User: The target is a Brevibacillus nucleotide excision repair endonuclease, possibly one domain of it.

Target sequence: MINITVPDYQEIIIYRDIKSLRVIPRHRGGIYALFDKHDQLLWGGKSGNLRRRVRSHTTGKNKDTMAWHKEVSQIQIIYVEDAVDRAIYEAYMIGRSNPRPRYNVDLNLE

Starting nanobody, numbered sequentially: QVQLVESGGGLVQVGGSLRLSCVVSGSTFNTSTIGWYRQAPGKRREMVADINSIGFTNYAGSVKGRFTISRDNAKKTSYLQMNNVKPEDTGVYYCRLKSYDVYWGQGTQVTVSS

This is the structural model for those sequences.
Amino acid sequence: MINITVPDYQEIIIYRDIKSLRVIPRHRGGIYALFDKHDQLLWGGKSGNLRRRVRSHTTGKNKDTMAWHKEVSQIQIIYVEDAVDRAIYEAYMIGRSNPRPRYNVDLNLE
Amino acid sequence: QVQLVESGGGLVQVGGSLRLSCVVSGSTFNTSTIGWYRQAPGKRREMVADINSIGFTNYAGSVKGRFTISRDNAKKTSYLQMNNVKPEDTGVYYCRLKSYDVYWGQGTQVTVSS
Repeated sequence: MINITVPDYQEIIIYRDIKSLRVIPRHRGGIYALFDKHDQLLWGGKSGNLRRRVRSHTTGKNKDTMAWHKEVSQIQIIYVEDAVDRAIYEAYMIGRSNPRPRYNVDLNLE
Repeated sequence: QVQLVESGGGLVQVGGSLRLSCVVSGSTFNTSTIGWYRQAPGKRREMVADINSIGFTNYAGSVKGRFTISRDNAKKTSYLQMNNVKPEDTGVYYCRLKSYDVYWGQGTQVTVSS
């Protein structure tokens, strides 16, 4: 039997103007969530480079989001420096969201 | 028009348990942080716990390990499970929803008796 506890977070950062993504520092890692204009969770993910990853989702350059990238209206981020912690936080976010992210129907899609 | 309705308050013995609920309507619940605050007579309202839109939590030090906040986005509901309650947990418990604006419920009384 495995018991997993998600650690307390320090800060969630919300970006409502996706044109200003340069405020995300280069080379910072963490988890992120993408929402549409109706506040529906579209996608949850992790990256060692959040700025690059989020930009790719919003510009149509990411194959996972190219069909729906224009639906993205709000981005929420938690910086998580440790790569193992990022994987734990991502799984928790995606698995515990209700409703689940619209486009991460199965975790195996990542 | 956003409404927050708390329930589950009442009298509980020291060391006992109580579960509070907050149902939210007319809101941006999914992208908001929802939390529980409390106010004892003659004291300022203080944060007890919150849970953000993606499920991560913060707790006041005085309740950490005893209280658990949760949310159900499909039901637009937050729960506060209060275990091992102490006399100092007595007060009015308010549900708070934070998006751009802040919304409060009307509160539910919790009284811890010995």

Expert: Every structure and binding change here is a computed prediction, not an observation.

User: Imagine lysine in place of the binder's Phe56, a CDR2 residue lying against the target's Val6, Ile31, Ile78, Tyr89 and Tyr92. How would affinity compare?

Expert: Predicted affinity is far lower, with no reliable pose. A charged side chain probably suits this hydrophobic patch poorly.

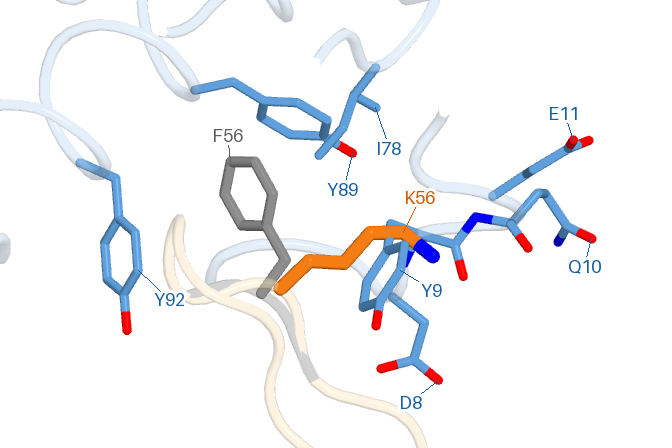
Lysine in place of Phe56, overlaid near target Ile78, Tyr89 and Tyr92, with the old side chain gray, the new orange and the target blue. Dashes in these pictures mark polar contacts in a single prediction; a bond that most other predictions lack is treated as absent in the text.

User: Say we put leucine in place of Phe56, at that same patch. Gain, loss or no change?

Expert: A predicted loss, and the pose is uncertain. Leucine is hydrophobic too, so the ring's size and flat shape seem to matter.

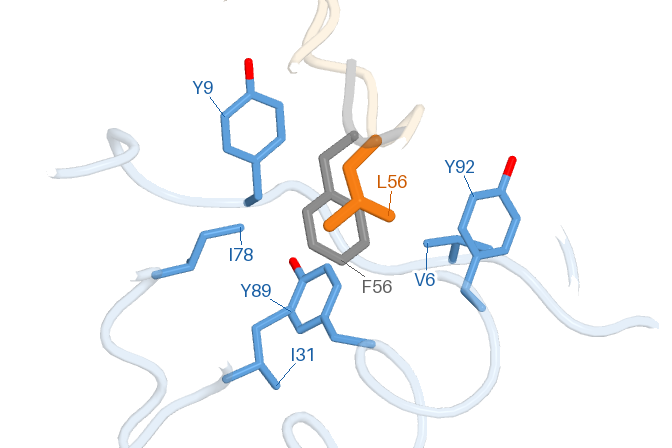
Leucine in place of Phe56, near target Ile31, Ile78 and Tyr89.

User: Verdict on alanine in place of CDR2's Asn58, which touches the target's Tyr9?

Expert: Detrimental in the model, with no dependable pose. Alanine may be too short or too nonpolar for that target loop.

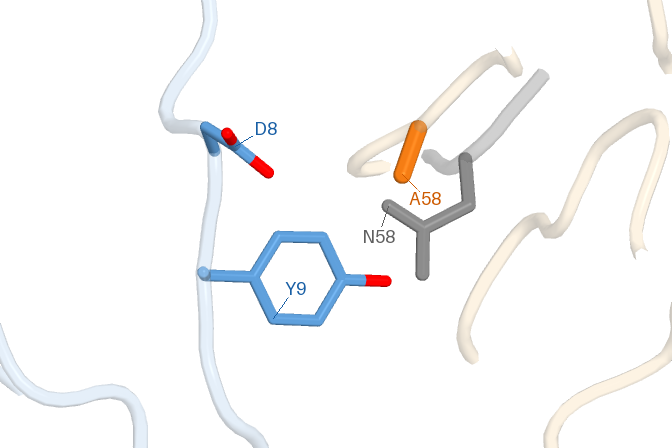
Alanine in place of Asn58, near target Asp8 and Tyr9.

User: CDR3's Tyr100 touches and hydrogen-bonds to the target's Arg16. What's the outcome of valine in its place?

Expert: No meaningful shift is predicted. Valine keeps the contact without the hydrogen bond, suggesting that bond adds little. The starting design remains the baseline.

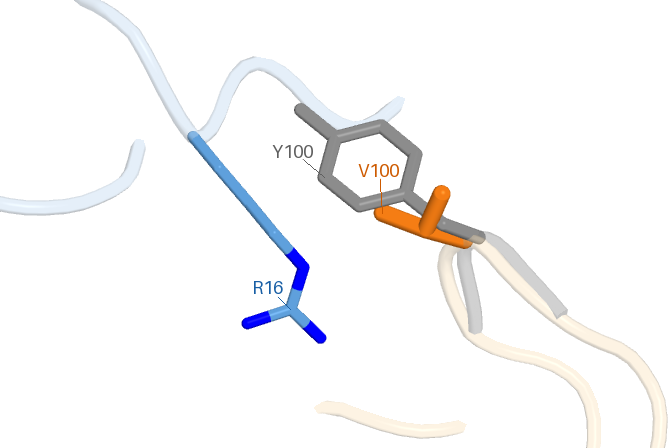
Valine in place of Tyr100, beside target Arg16.

User: Would tryptophan in place of Tyr100, beside the same arginine, hurt?

Expert: Yes, it's predicted to hurt, and no convincing pose emerges. Since the smaller valine is tolerated, the double ring may be too bulky.

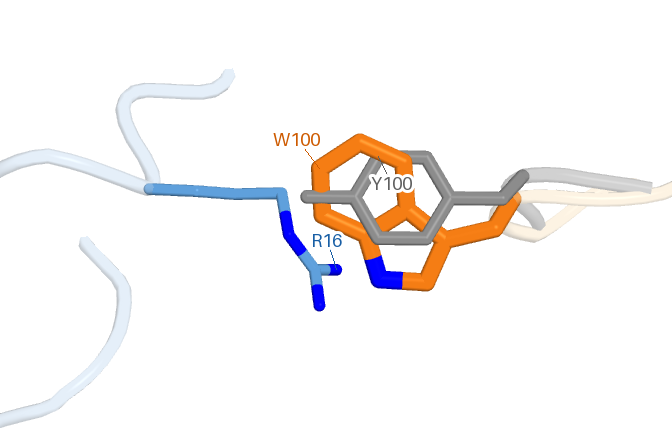
Tryptophan in place of Tyr100, overlaid beside target Arg16.

User: CDR1's Thr31 touches the target's Phe35 and Asp39, and its backbone hydrogen-bonds to Gln76. Should I expect isoleucine in its place to boost binding?

Expert: No, expect a decline, with the pose in doubt. This partly polar spot may prefer a small, polar side chain.

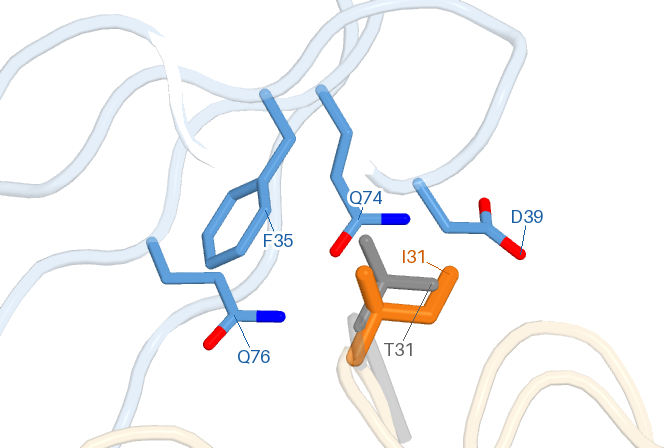
Isoleucine in place of Thr31, near target Phe35, Asp39 and Gln76.

User: Imagine aspartate in place of Ser53, asparagine in place of Ile54, tyrosine in place of Thr57 and tryptophan in place of Tyr100. On the target, the serine hydrogen-bonds to Gln76, the isoleucine touches Ile12, Ile78 and Met93, the threonine grazes Asp8 and Tyr9, and the tyrosine meets Arg16. How does this variant compare?

Expert: Modelled affinity is lower, without a reliable pose. The tryptophan is unfavorable alone, and the asparagine may sacrifice hydrophobic contact, but the blame can't be divided.

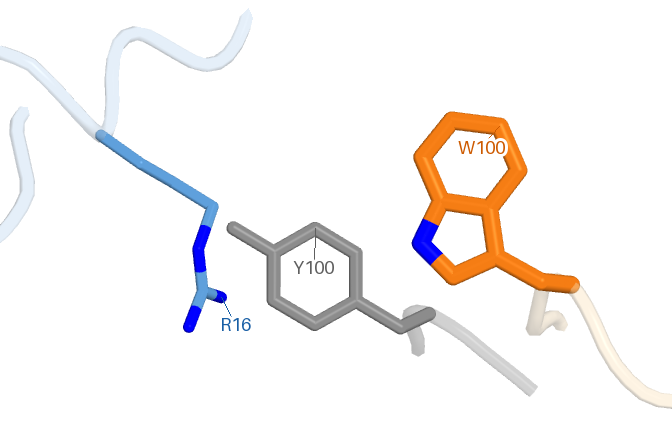
Tryptophan in place of Tyr100, overlaid beside target Arg16.

User: Say we put leucine in place of CDR2's Gly55, which only brushes the target's Tyr92. Gain, loss or no change?

Expert: A predicted gain, making this the baseline. Leucine reaches the target's Tyr92, Arg96 and Ser97, probably covering helix surface that glycine leaves bare. The binder's Ile54 also picks up target Ile31, while its Phe56 loses target Tyr92 and its Tyr100 no longer rests against Arg16.

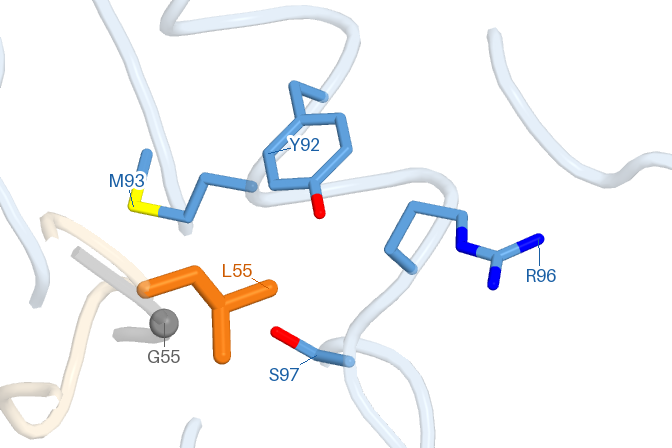
Leucine in place of Gly55, near target Tyr92, Arg96 and Ser97.

User: Verdict on lysine in place of Asn58, which now touches the target's Asp8 and Tyr9 and hydrogen-bonds to the latter's backbone?

Expert: Neutral in the prediction, so asparagine stays. Lysine keeps only the Asp8 contact, and the binder's Tyr100 regains target Arg16. Unlike alanine, both residues may be long and polar enough for this loop.

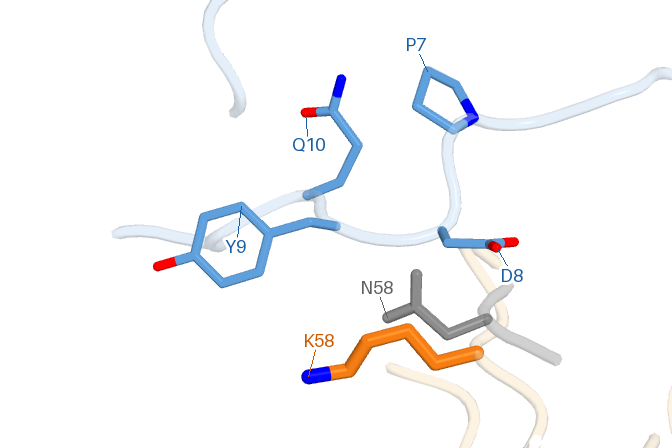
Lysine in place of Asn58, near target Asp8 and Tyr9.

User: What's the outcome of phenylalanine in place of Ile54, now against the target's Ile31, Ile78 and Met93?

Expert: A predicted improvement, and the new baseline. The ring keeps those partners and adds the target's Gln10, Tyr32, Ala33, Gln76 and Ile77, apparently filling the space between strands and helix better. The pose shifts, costing the binder's Asn52, Phe56 and Asn58 their contacts with target Ile12, Gln10 and Asp8, respectively.

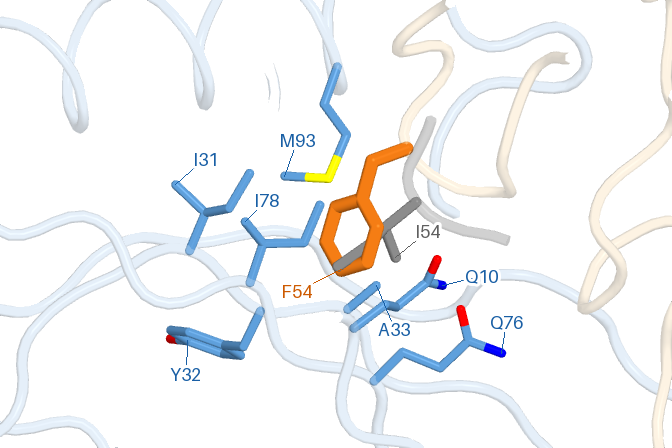
Phenylalanine in place of Ile54, near target Ile31, Ala33, Ile78 and Met93.

User: Take serine in place of Thr28, glycine in place of Leu55, phenylalanine in place of Tyr100 and glycine in place of Asp101. On the target, the threonine grazes Asp39, the leucine touches Tyr92 and Arg96 with a backbone hydrogen bond to Tyr92, the tyrosine touches Ile14, and the aspartate has no steady partner. Would this hurt?

Expert: Yes, it's predicted to hurt badly, leaving no credible pose. Undoing the helpful leucine is a plausible cause, though this variant doesn't isolate it.

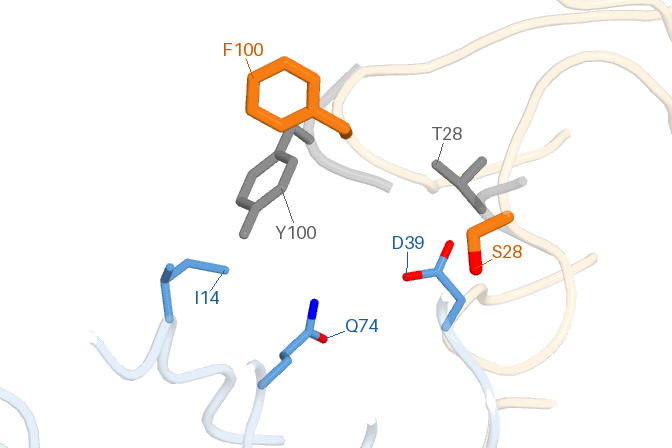
Phenylalanine in place of Tyr100 and serine in place of Thr28, overlaid near target Ile14 and Asp39.

User: Should I expect a boost from proline in place of Phe56, which touches the target's Val6, Ile31, Ile78, Tyr89 and Tyr92?

Expert: No, expect a steep decline, with no trustworthy pose. Proline removes the aromatic ring and may also distort CDR2.

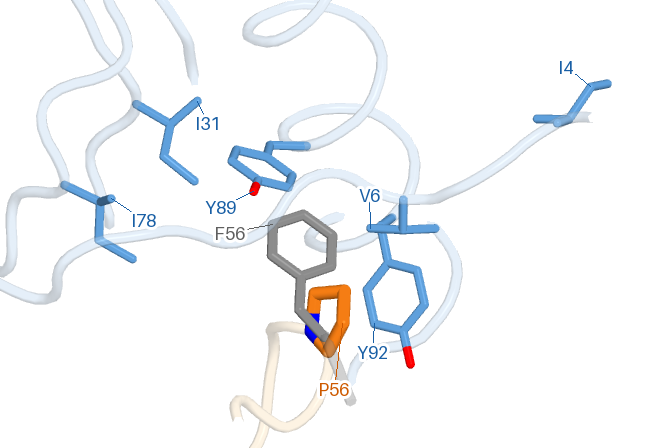
Proline in place of Phe56, near target Ile31, Ile78 and Tyr89.

User: Imagine tyrosine in place of Thr31, which now touches the target's Phe35, Asp39 and Gln74 and keeps its backbone bond to Gln76. How would affinity compare?

Expert: Computed affinity is lower. Tyrosine retains all of these and adds a backbone hydrogen bond to target Asp39, while the binder's Tyr100 gains a hydrogen bond to target Gln74. The contacts don't explain the loss, though tyrosine, like isoleucine, is larger than threonine.

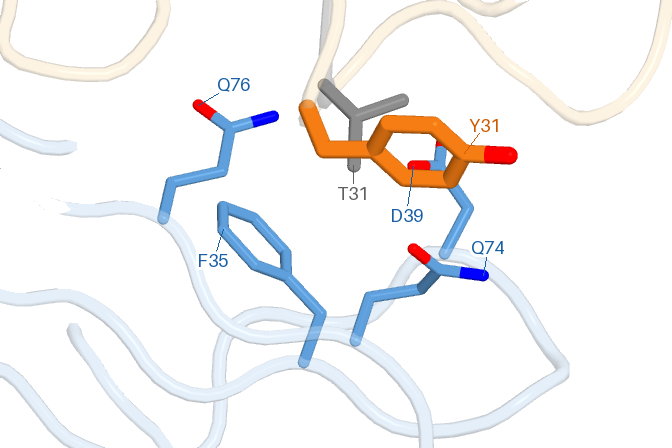
Tyrosine in place of Thr31, near target Phe35, Asp39, Gln74 and Gln76.

User: Say we combine methionine in place of Thr28, glycine in place of Asn30, phenylalanine in place of Leu55 and phenylalanine in place of Tyr100. On the target, the threonine grazes Asp39, the asparagine touches it and hydrogen-bonds to its backbone, the leucine meets Tyr92 and Arg96, and the tyrosine touches Ile14. Gain, loss or no change?

Expert: A predicted gain, and all four enter the baseline. Met28's backbone hydrogen-bonds to target Asp39, while Gly30 only skims that residue and Phe35. Phe55 lies against the target's Arg96, Ser97 and Asn98, giving up Tyr92, and Phe100 meets target Arg16. The binder's Asn52 and Phe54 also reach target Ile12. Aromatic rings often pair well with arginine, which may help, but no single replacement can take the credit.

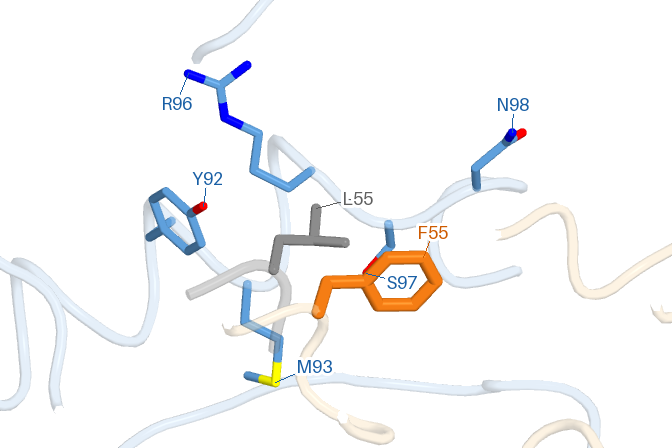
Phenylalanine in place of Leu55, near target Arg96, Ser97 and Asn98.

User: Verdict on asparagine in place of Phe54, which sits among the target's Ile12, Ile31, Tyr32, Ala33, Gln76, Ile77, Ile78 and Met93?

Expert: Strongly detrimental in the model, with no reliable pose. A small amide probably can't fill this mostly hydrophobic pocket.

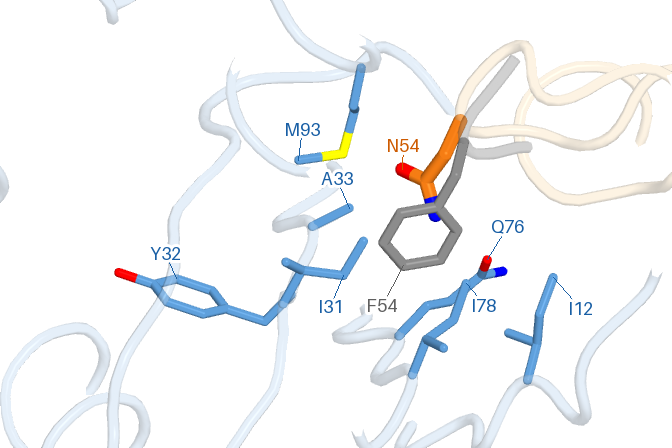
Asparagine in place of Phe54, overlaid near target Ile31, Ile78 and Met93.

User: What's the outcome of serine in place of Thr33, tyrosine in place of Phe54, valine in place of Phe55 and threonine in place of Phe56? Thr33 has no steady partner, while the rings occupy, in order, that pocket, the target's Arg96 to Asn98, and its Ile31, Ile78, Tyr89 and Tyr92.

Expert: A large predicted reduction, with the pose unresolved. Losing two rings and adding a hydroxyl to the third likely disrupts the hydrophobic contact, though their separate effects are unknown.

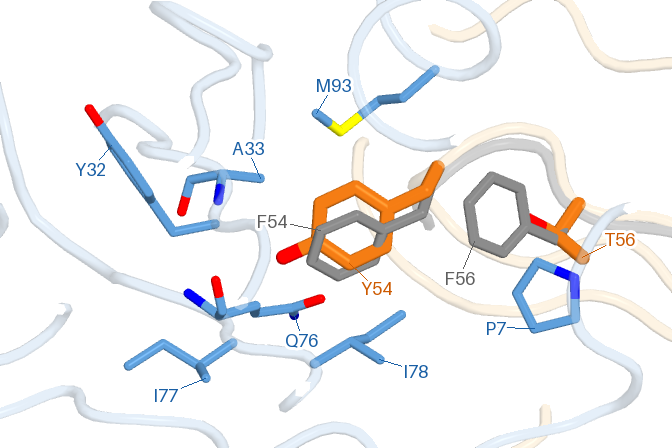
Tyrosine in place of Phe54 and threonine in place of Phe56, overlaid near target Ala33, Ile78 and Met93.

User: Would asparagine in place of CDR1's Phe29, which scarcely reaches the target's Asp39, hurt?

Expert: Yes, it's predicted to hurt greatly. Asparagine does touch Asp39, but backbone hydrogen bonds vanish between binder Met28 and target Asp39, and between binder Asn73 and target Asn98. Phe29 may support the binder's loops from within.

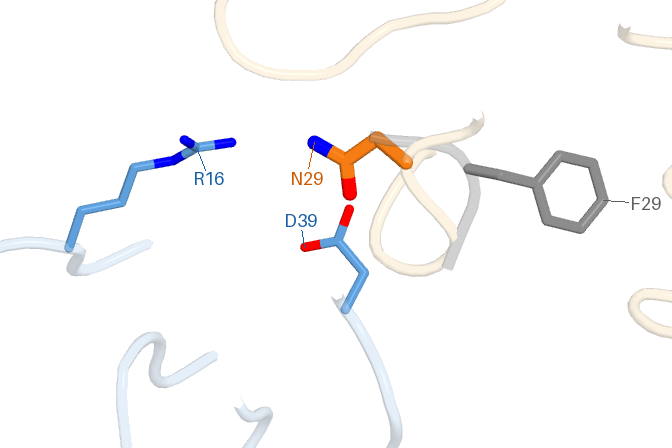
Asparagine in place of Phe29, with target Arg16 and Asp39.

User: Which design is best overall, and what does this target want?

Expert: The best carries Met28, Gly30, Phe54, Phe55 and Phe100. It is predicted to bind far better than the start, with moderate confidence in its interface.

Final sequence: QVQLVESGGGLVQVGGSLRLSCVVSGSMFGTSTIGWYRQAPGKRREMVADINSFFFTNYAGSVKGRFTISRDNAKKTSYLQMNNVKPEDTGVYYCRLKSFDVYWGQGTQVTVSS

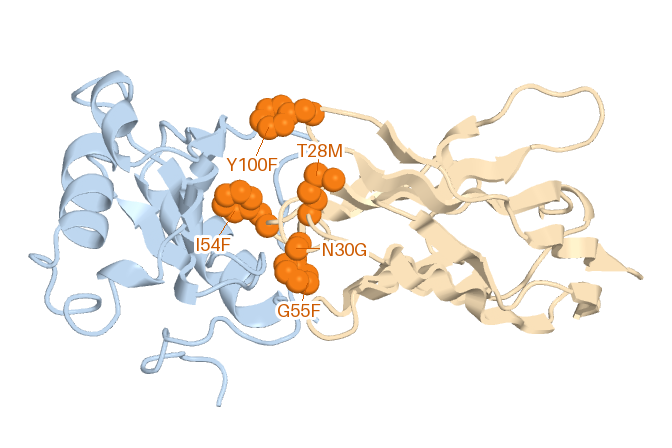
The final complex, with the target pale blue, the binder pale orange and changed side chains as orange spheres.

The predictions favor large hydrophobic side chains in CDR2. Binder position 54 wants phenylalanine between the target's strands and Met93, and position 56 wants it against the target's Ile31, Ile78, Tyr89 and Tyr92. Position 55 does well with leucine or phenylalanine near target Arg96.

Around that core, they favor keeping the binder's Phe29, a small threonine at 31, and asparagine or lysine at 58. Position 100 tolerates tyrosine, valine and apparently phenylalanine. The modelled binder also keeps hydrogen bonds to the target's Asp39, Gln76 and Asn98. Avoid asparagine at 29 or 54, giving up the ring at 56, extra bulk at 31, alanine at 58 and tryptophan at 100.